# Shaping a minibinder for a Rickettsia acyltransferase

A small alanine sits at the heart of this largely helical site, with leucines to one side and charged residues around it. The target is acyl-[acyl-carrier-protein]--UDP-N-acetylglucosamine O-acyltransferase from Rickettsia, possibly just one domain of it.

Target sequence: MAKTFVAEGDALVLLNQNEEAVDTYATAENIYWNNYKENMKNVYEISNMYFAAAKASCTLPKKFWYEKFHNNQIEQFGADHPNSIKILNLKCDGSN

Starting binder, 90 residues: MSVIERLRELFERAVEEAGSEEERLERAREIVRDYARRLRIPLSDGSIDVLAEIFYSRALYSDGRISDEGFDELMRRLKRLMRAEAEAAQ

The predicted pose of the binder on its target:
């Protein structure tokens, strides 16, 4: 179930529909959280989703979703995780 | 109806159409081409193939016609192709 929303998000990015892609990734995150909670760190694919979601969010004028996906990636996988570093390196910092 | 909801419907029907897998995939590519044209997005043939396979595989998975492991393998392969396509476009 969550996997289908990740796949759709990826497809929407290729279709240049980044706002809808972000909404779709957020749906997938919610499903992953409901299924795994504190065990999300044991599911490698979730971290890859966070990078894709943060990257798509970075194209949007509002940085709320970028910050949310970045913080959730750090919280679940740690700041030193390769995908946490990749998200930071997008340099999409426009938060308040 | 949103773009993603319309695409879901089209691909759910595409996986049920008569013909070979190859014929169904070609019709899936036609769906993607039509949508790219409507959205005014110039897509390479490679991107069209990836998009068609993503939605086709998603429809099969939602119907229970491929396993979790099968879908994961397909999606990992397709994500590599997506990454390569994005790099080639730079």

All structures and binding outcomes here are computed, not measured. Each variant is made from the parent sequence, the best design so far, and every change is in the binder.

## Variant 1

What does Ile41→Asn/Tyr61→Leu/Asp68→Glu do?

Prediction: The variant is expected to be a weaker binder and is dropped. In the parent, these residues meet target Leu15, Thr4 and, marginally, Lys3, respectively. The variant cannot be placed reliably on the target, and no single change can be blamed.

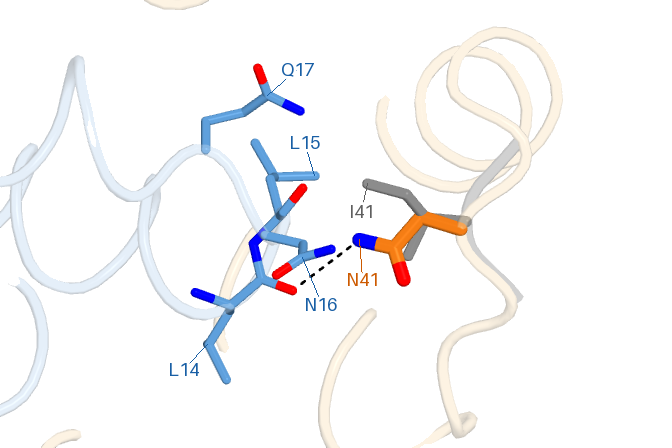
Ile41→Asn near target Leu14, Leu15, Asn16 and Gln17, with the old side chain gray, the new orange and the target's residues blue. Only one of the repeated predictions is pictured each time, with dashes for its possible hydrogen bonds; the discussion ignores those that don't recur across predictions.

## Variant 2

What about Arg58→Ile, in helix 3?

Prediction: This change is predicted to improve binding and enters the parent sequence. Arginine lies against target Thr4 and forms a salt bridge with Glu8. Isoleucine gives up the bridge but touches both residues and adds Ala7. A compact nonpolar side chain may suit this patch better than a long, charged one.

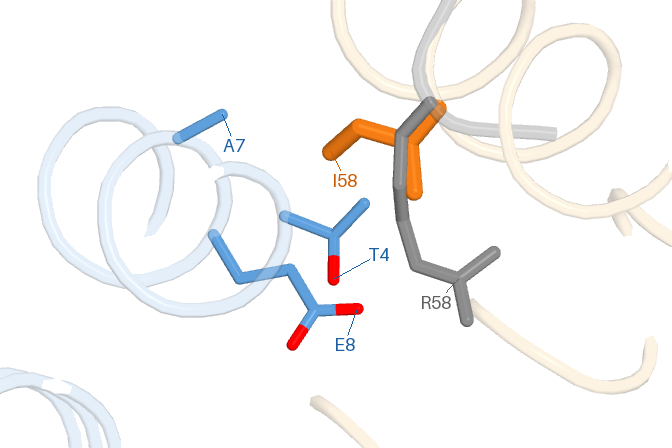
Arg58→Ile with target Thr4, Ala7 and Glu8.

## Variant 3

Does Ser20→Thr, in a loop, matter?

Prediction: Binding is expected to stay about the same, so the parent stands. Neither side chain steadily reaches the target. Elsewhere, binder Val3 and Ile54 lose contact with target Leu12 and Ala11, at no evident cost.

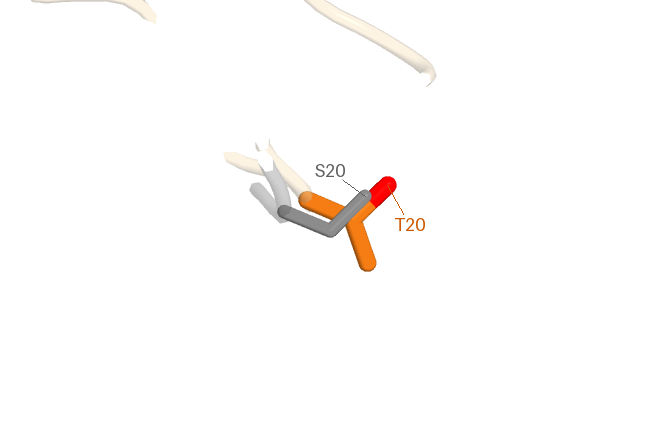
Ser20→Thr, with no target residue close enough to draw.

## Variant 4

How does Arg24→Lys/Tyr35→Phe/Phe55→Leu fare?

Prediction: It is expected to be a stronger binder and becomes the parent sequence. Positions 24 and 35, in helix 2, make no steady target contact, while Leu55 rests on target Ala11 as phenylalanine does. Binder Met82 regains target Leu14, and Ile54 loses Ala11. These shifts do not clearly explain the gain.

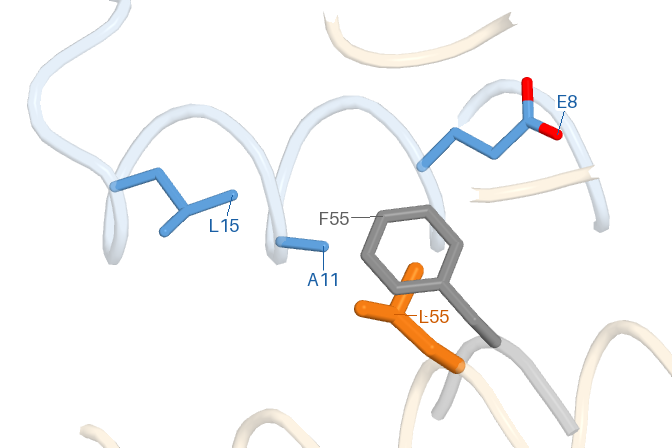
Phe55→Leu with target Glu8, Ala11 and Leu15.

## Variant 5

What follows from Val3→Trp/Ile4→Asn/Lys79→Leu?

Prediction: The set is predicted to impair binding severely and is discarded. In the parent's helix 1, Val3 meets target Leu12 and Gln17, and Ile4 meets Glu8, Leu12 and Glu20. In helix 4, Lys79 pairs with target Asp10. No dependable complex emerges for the variant; added bulk, a polar amide and the lost charge could each contribute.

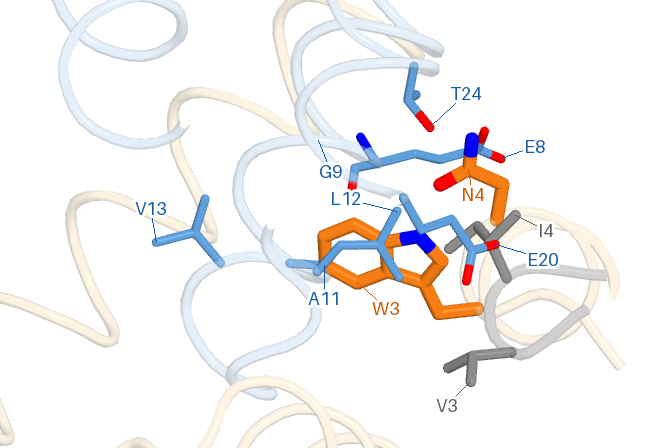
Ile4→Asn/Val3→Trp laid onto the parent's pose, with target residues including Glu8, Leu12 and Glu20.

## Variant 6

What happens with Leu51→Gln/Tyr61→Ser/Arg83→Leu?

Prediction: A far weaker binder is expected, and the parent stays. Binder Leu51 covers target Ala11, Leu14 and Leu15, Tyr61 lies against Met1, Lys3 and Thr4, and Arg83 has no steady partner. The variant's placement is uncertain, plausibly because glutamine and serine offer less nonpolar surface along helix 3.

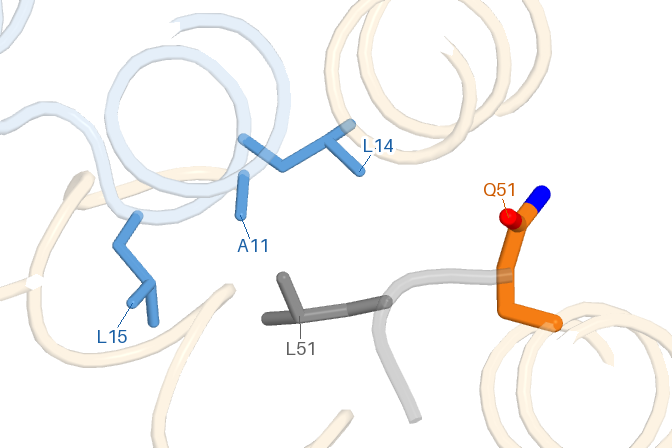
Leu51→Gln laid onto the parent's pose, with target Ala11, Leu14 and Leu15.

## Variant 7

What is the effect of Val15→Ile?

Prediction: Binding is predicted to be essentially unchanged, and valine stays. Neither residue at this helix 1 position holds a target contact, so the extra carbon presumably has nothing there to grip.

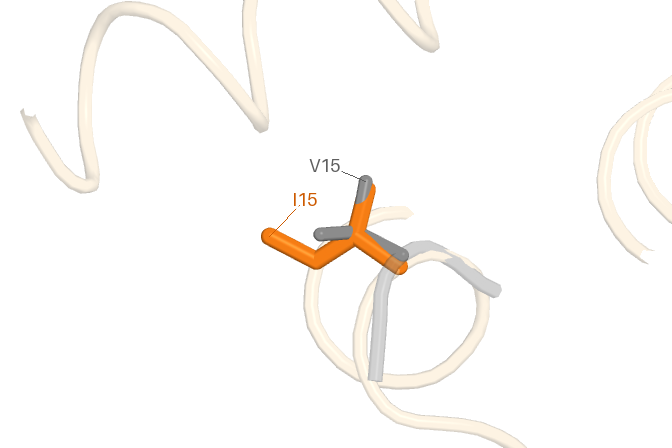
Val15→Ile, with no target residue close enough to draw.

## Variant 8

Where does Ser62→Glu/Lys79→Arg/Met82→Ala lead?

Prediction: Together these are predicted to improve binding, and all are carried forward. Position 62 still grazes target Thr4, Arg79 preserves the salt bridge to Asp10, and Ala82 keeps Leu14 while releasing Asp10.

Binder Arg8, Val50 and Ile54 gain packing against target Glu8, Leu14 and Ala11, respectively, while Ile4, Leu55 and Tyr61 lose it against Glu20, Ala11 and Thr4. The helices may be settling differently, but the credit cannot go to any one change.

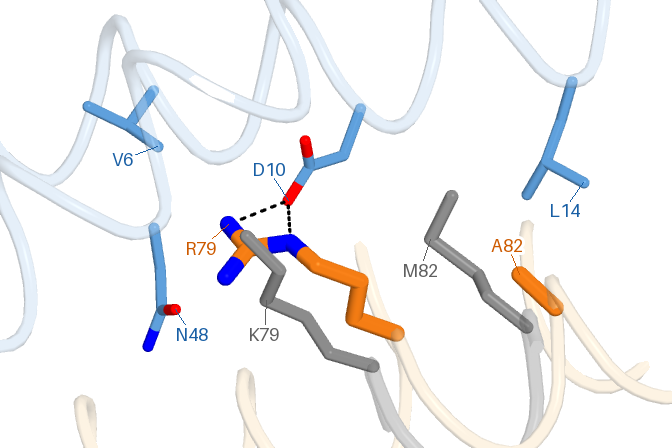
Lys79→Arg/Met82→Ala with target Val6, Asp10, Leu14 and Asn48.

## Variant 9

How about Val15→Ile/Val50→Ile/Ser57→Val?

Prediction: A comparable binder is expected, so the parent is retained. Ile50 meets target Leu14 just as valine does, suggesting that either branched side chain serves. Positions 15 and 57 remain without steady target contacts.

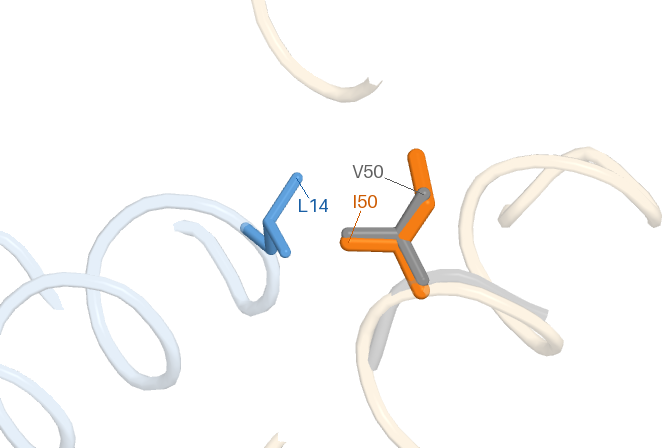
Val50→Ile with target Leu14.

## Variant 10

What does Val3→Lys do?

Prediction: It is predicted to impair binding and is not kept. Valine nestles against target Leu12 and Gln17, with a backbone hydrogen bond to Glu20. Lysine only brushes Gln17, and neighboring binder Ile4 also loses its backbone bond to Glu20. A flexible, charged side chain probably anchors the start of helix 1 poorly beside the target's leucine.

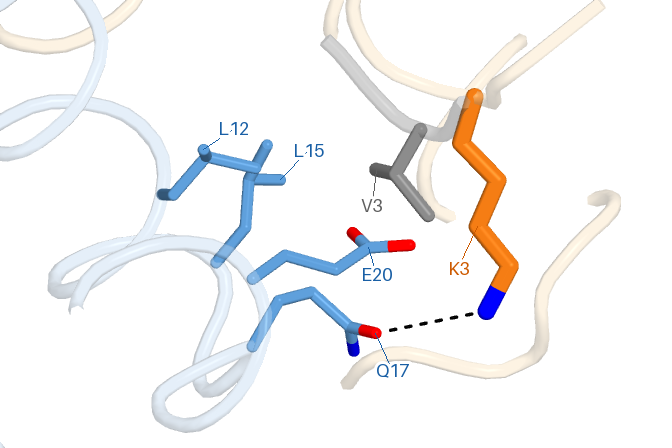
Val3→Lys with target Leu12, Leu15, Gln17 and Glu20.

## Variant 11

How does Val3→Met/Leu51→Arg/Arg76→Tyr compare?

Prediction: This is expected to be a much weaker binder and is set aside. Its position on the target is unresolved. The changes lengthen the residue beside target Leu12, put a charge where binder Leu51 covers nonpolar surface, and remove the arginine paired with target Glu45. Any of these might be responsible.

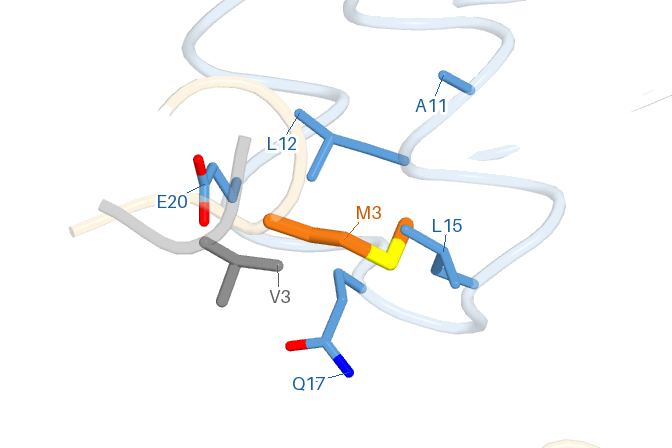
Val3→Met laid onto the parent's pose, with target Ala11, Leu12, Leu15, Gln17 and Glu20.

## Variant 12

What comes of Tyr61→Val?

Prediction: This change alone is predicted to impair binding greatly, so tyrosine stays. In the parent it lies against target Lys3; with valine, no trustworthy arrangement is found. An aromatic ring can cover a lysine's hydrocarbon stem, which valine may be too short to reach. The losses in variants 1 and 6, which also remove the ring, fit this reading.

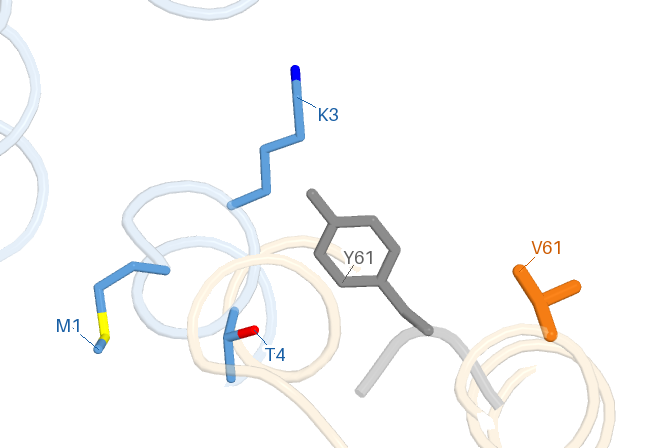
Tyr61→Val laid onto the parent's pose, with target Met1, Lys3 and Thr4.

## Variant 13

What about Leu39→Met/Leu51→Phe/Arg76→Lys?

Prediction: A far weaker binder is expected, and none of the changes is adopted. Met39 loses leucine's faint touch on target Gln17. Phe51 keeps target Ala11 and Leu15 but misses Leu14. Lys76 keeps neither arginine's packing against target Tyr44 nor its bridge to Glu45. Binder Ser2 and Ile4 also lose hydrogen bonds to target Glu20. Preserving charge and nonpolar character is apparently not enough in this combination.

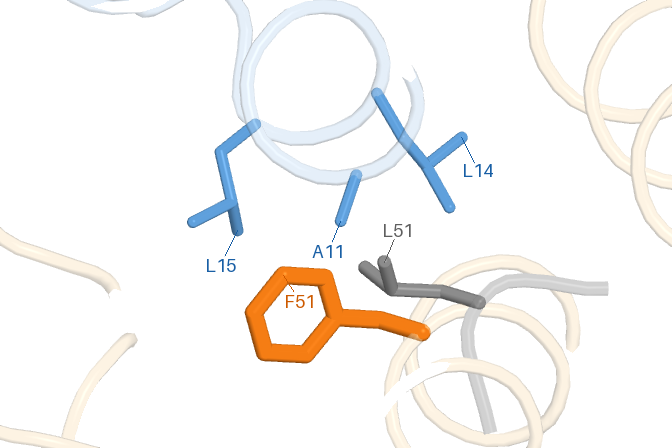
Leu51→Phe with target Ala11, Leu14 and Leu15.

## Variant 14

What results from Ser47→Gln/Val50→Ile/Leu51→Pro?

Prediction: These changes are predicted to impair binding, leaving the parent in place. Gln47 loses serine's slight contact with target Leu14, and Ile50 only skims that residue. Pro51 retains all of leucine's partners. Proline lacks a backbone amide hydrogen and may strain helix 3, though its effect is not isolated.

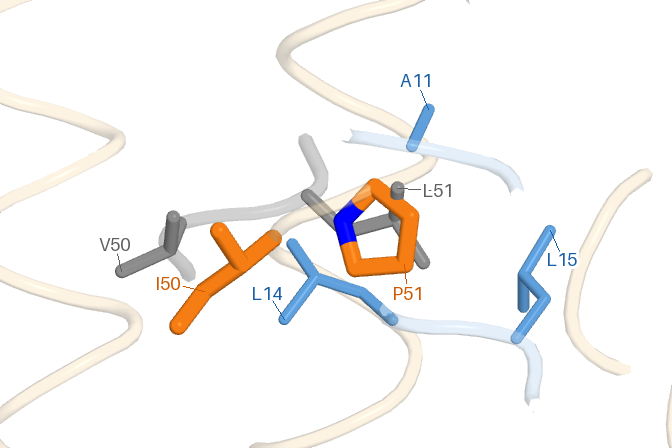
Leu51→Pro/Val50→Ile with target Ala11, Leu14 and Leu15.

## Variant 15

How does Asp72→Ile, in helix 4, fare?

Prediction: The variant is expected to be a weaker binder, so aspartate remains. Aspartate forms a salt bridge with target Lys3 while sitting near the like-charged Glu45. Isoleucine touches both but cannot pair with lysine, and binder Arg76 loses its bridge to Glu45. The lost attractions seem to outweigh any relief from repulsion.

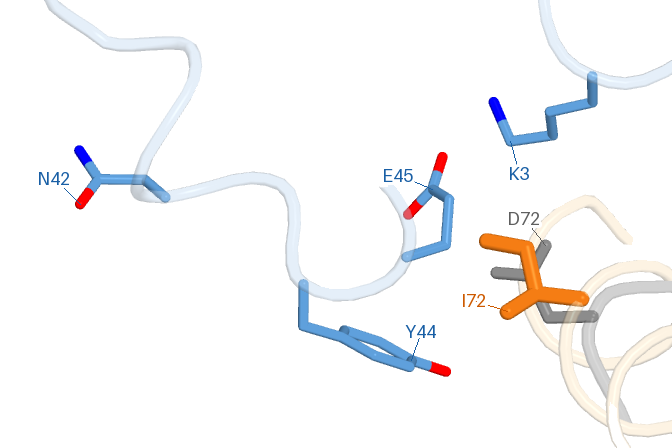
Asp72→Ile with target Lys3, Asn42, Tyr44 and Glu45.

## Variant 16

What happens with Phe35→Tyr/Leu55→Tyr/Ile58→Arg?

Prediction: The combination is predicted to impair binding sharply and is dropped. Position 35 stays off the interface. Leu55 has no steady contact in this parent, whereas Tyr55 reaches target Ala11 and hydrogen bonds to Glu8. Arg58 trades target Ala7 for Thr4 and a Glu8 salt bridge.

Meanwhile, binder Tyr61 and Asp68 lose target Lys3, and Phe71 loses Ala7. The new polar contacts may come at the expense of more useful packing, consistent with variant 2.

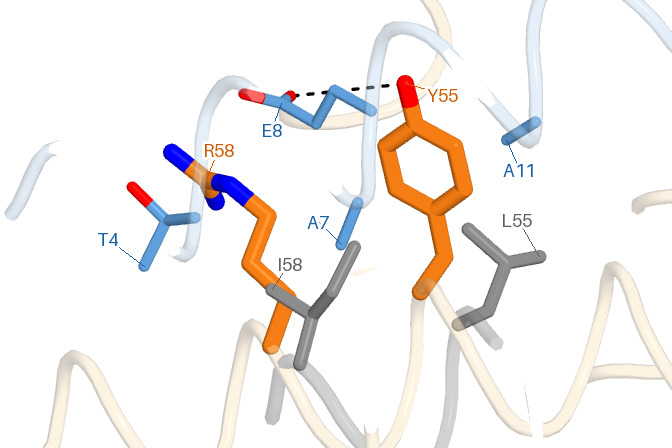
Ile58→Arg/Leu55→Tyr with target Thr4, Ala7, Glu8 and Ala11.

## Which design comes out best?

Variant 8 is expected to be a far stronger binder than the start. It carries Arg24→Lys/Tyr35→Phe/Phe55→Leu/Arg58→Ile/Ser62→Glu/Lys79→Arg/Met82→Ala.

Final sequence: MSVIERLRELFERAVEEAGSEEEKLERAREIVRDFARRLRIPLSDGSIDVLAEILYSIALYEDGRISDEGFDELMRRLRRLARAEAEAAQ

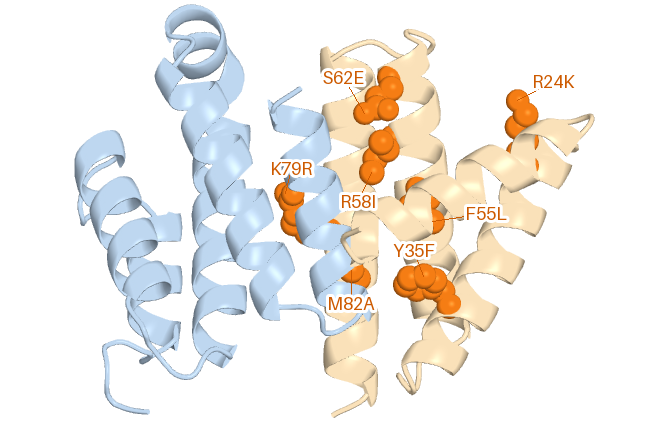
The final complex, with the target pale blue, the binder pale orange and side chains that differ from the start as orange spheres.

## What does this target want from a binder?

The predictions favor aliphatic side chains along the target's first helix: binder Val3 and Ile4 against Leu12, Leu51 across Ala11, Leu14 and Leu15, and Ile54 and Ile58 over Ala7. The binder's N-terminal end adds hydrogen bonds to target Glu20.

Around this core, they favor aromatic Tyr61 and acidic Asp72 beside target Lys3, with Arg76 and Arg79 facing target Glu45 and Asp10. Single changes support the choices at binder positions 3, 58, 61 and 72; the rest are inferred from contacts and combined changes.

The predictions argue against lysine at position 3, losing the ring at 61, removing the acid at 72, and trading packing on target Ala7 for a salt bridge to Glu8. Every variant replacing binder Leu51 is also predicted to bind more weakly, though each carries other changes too.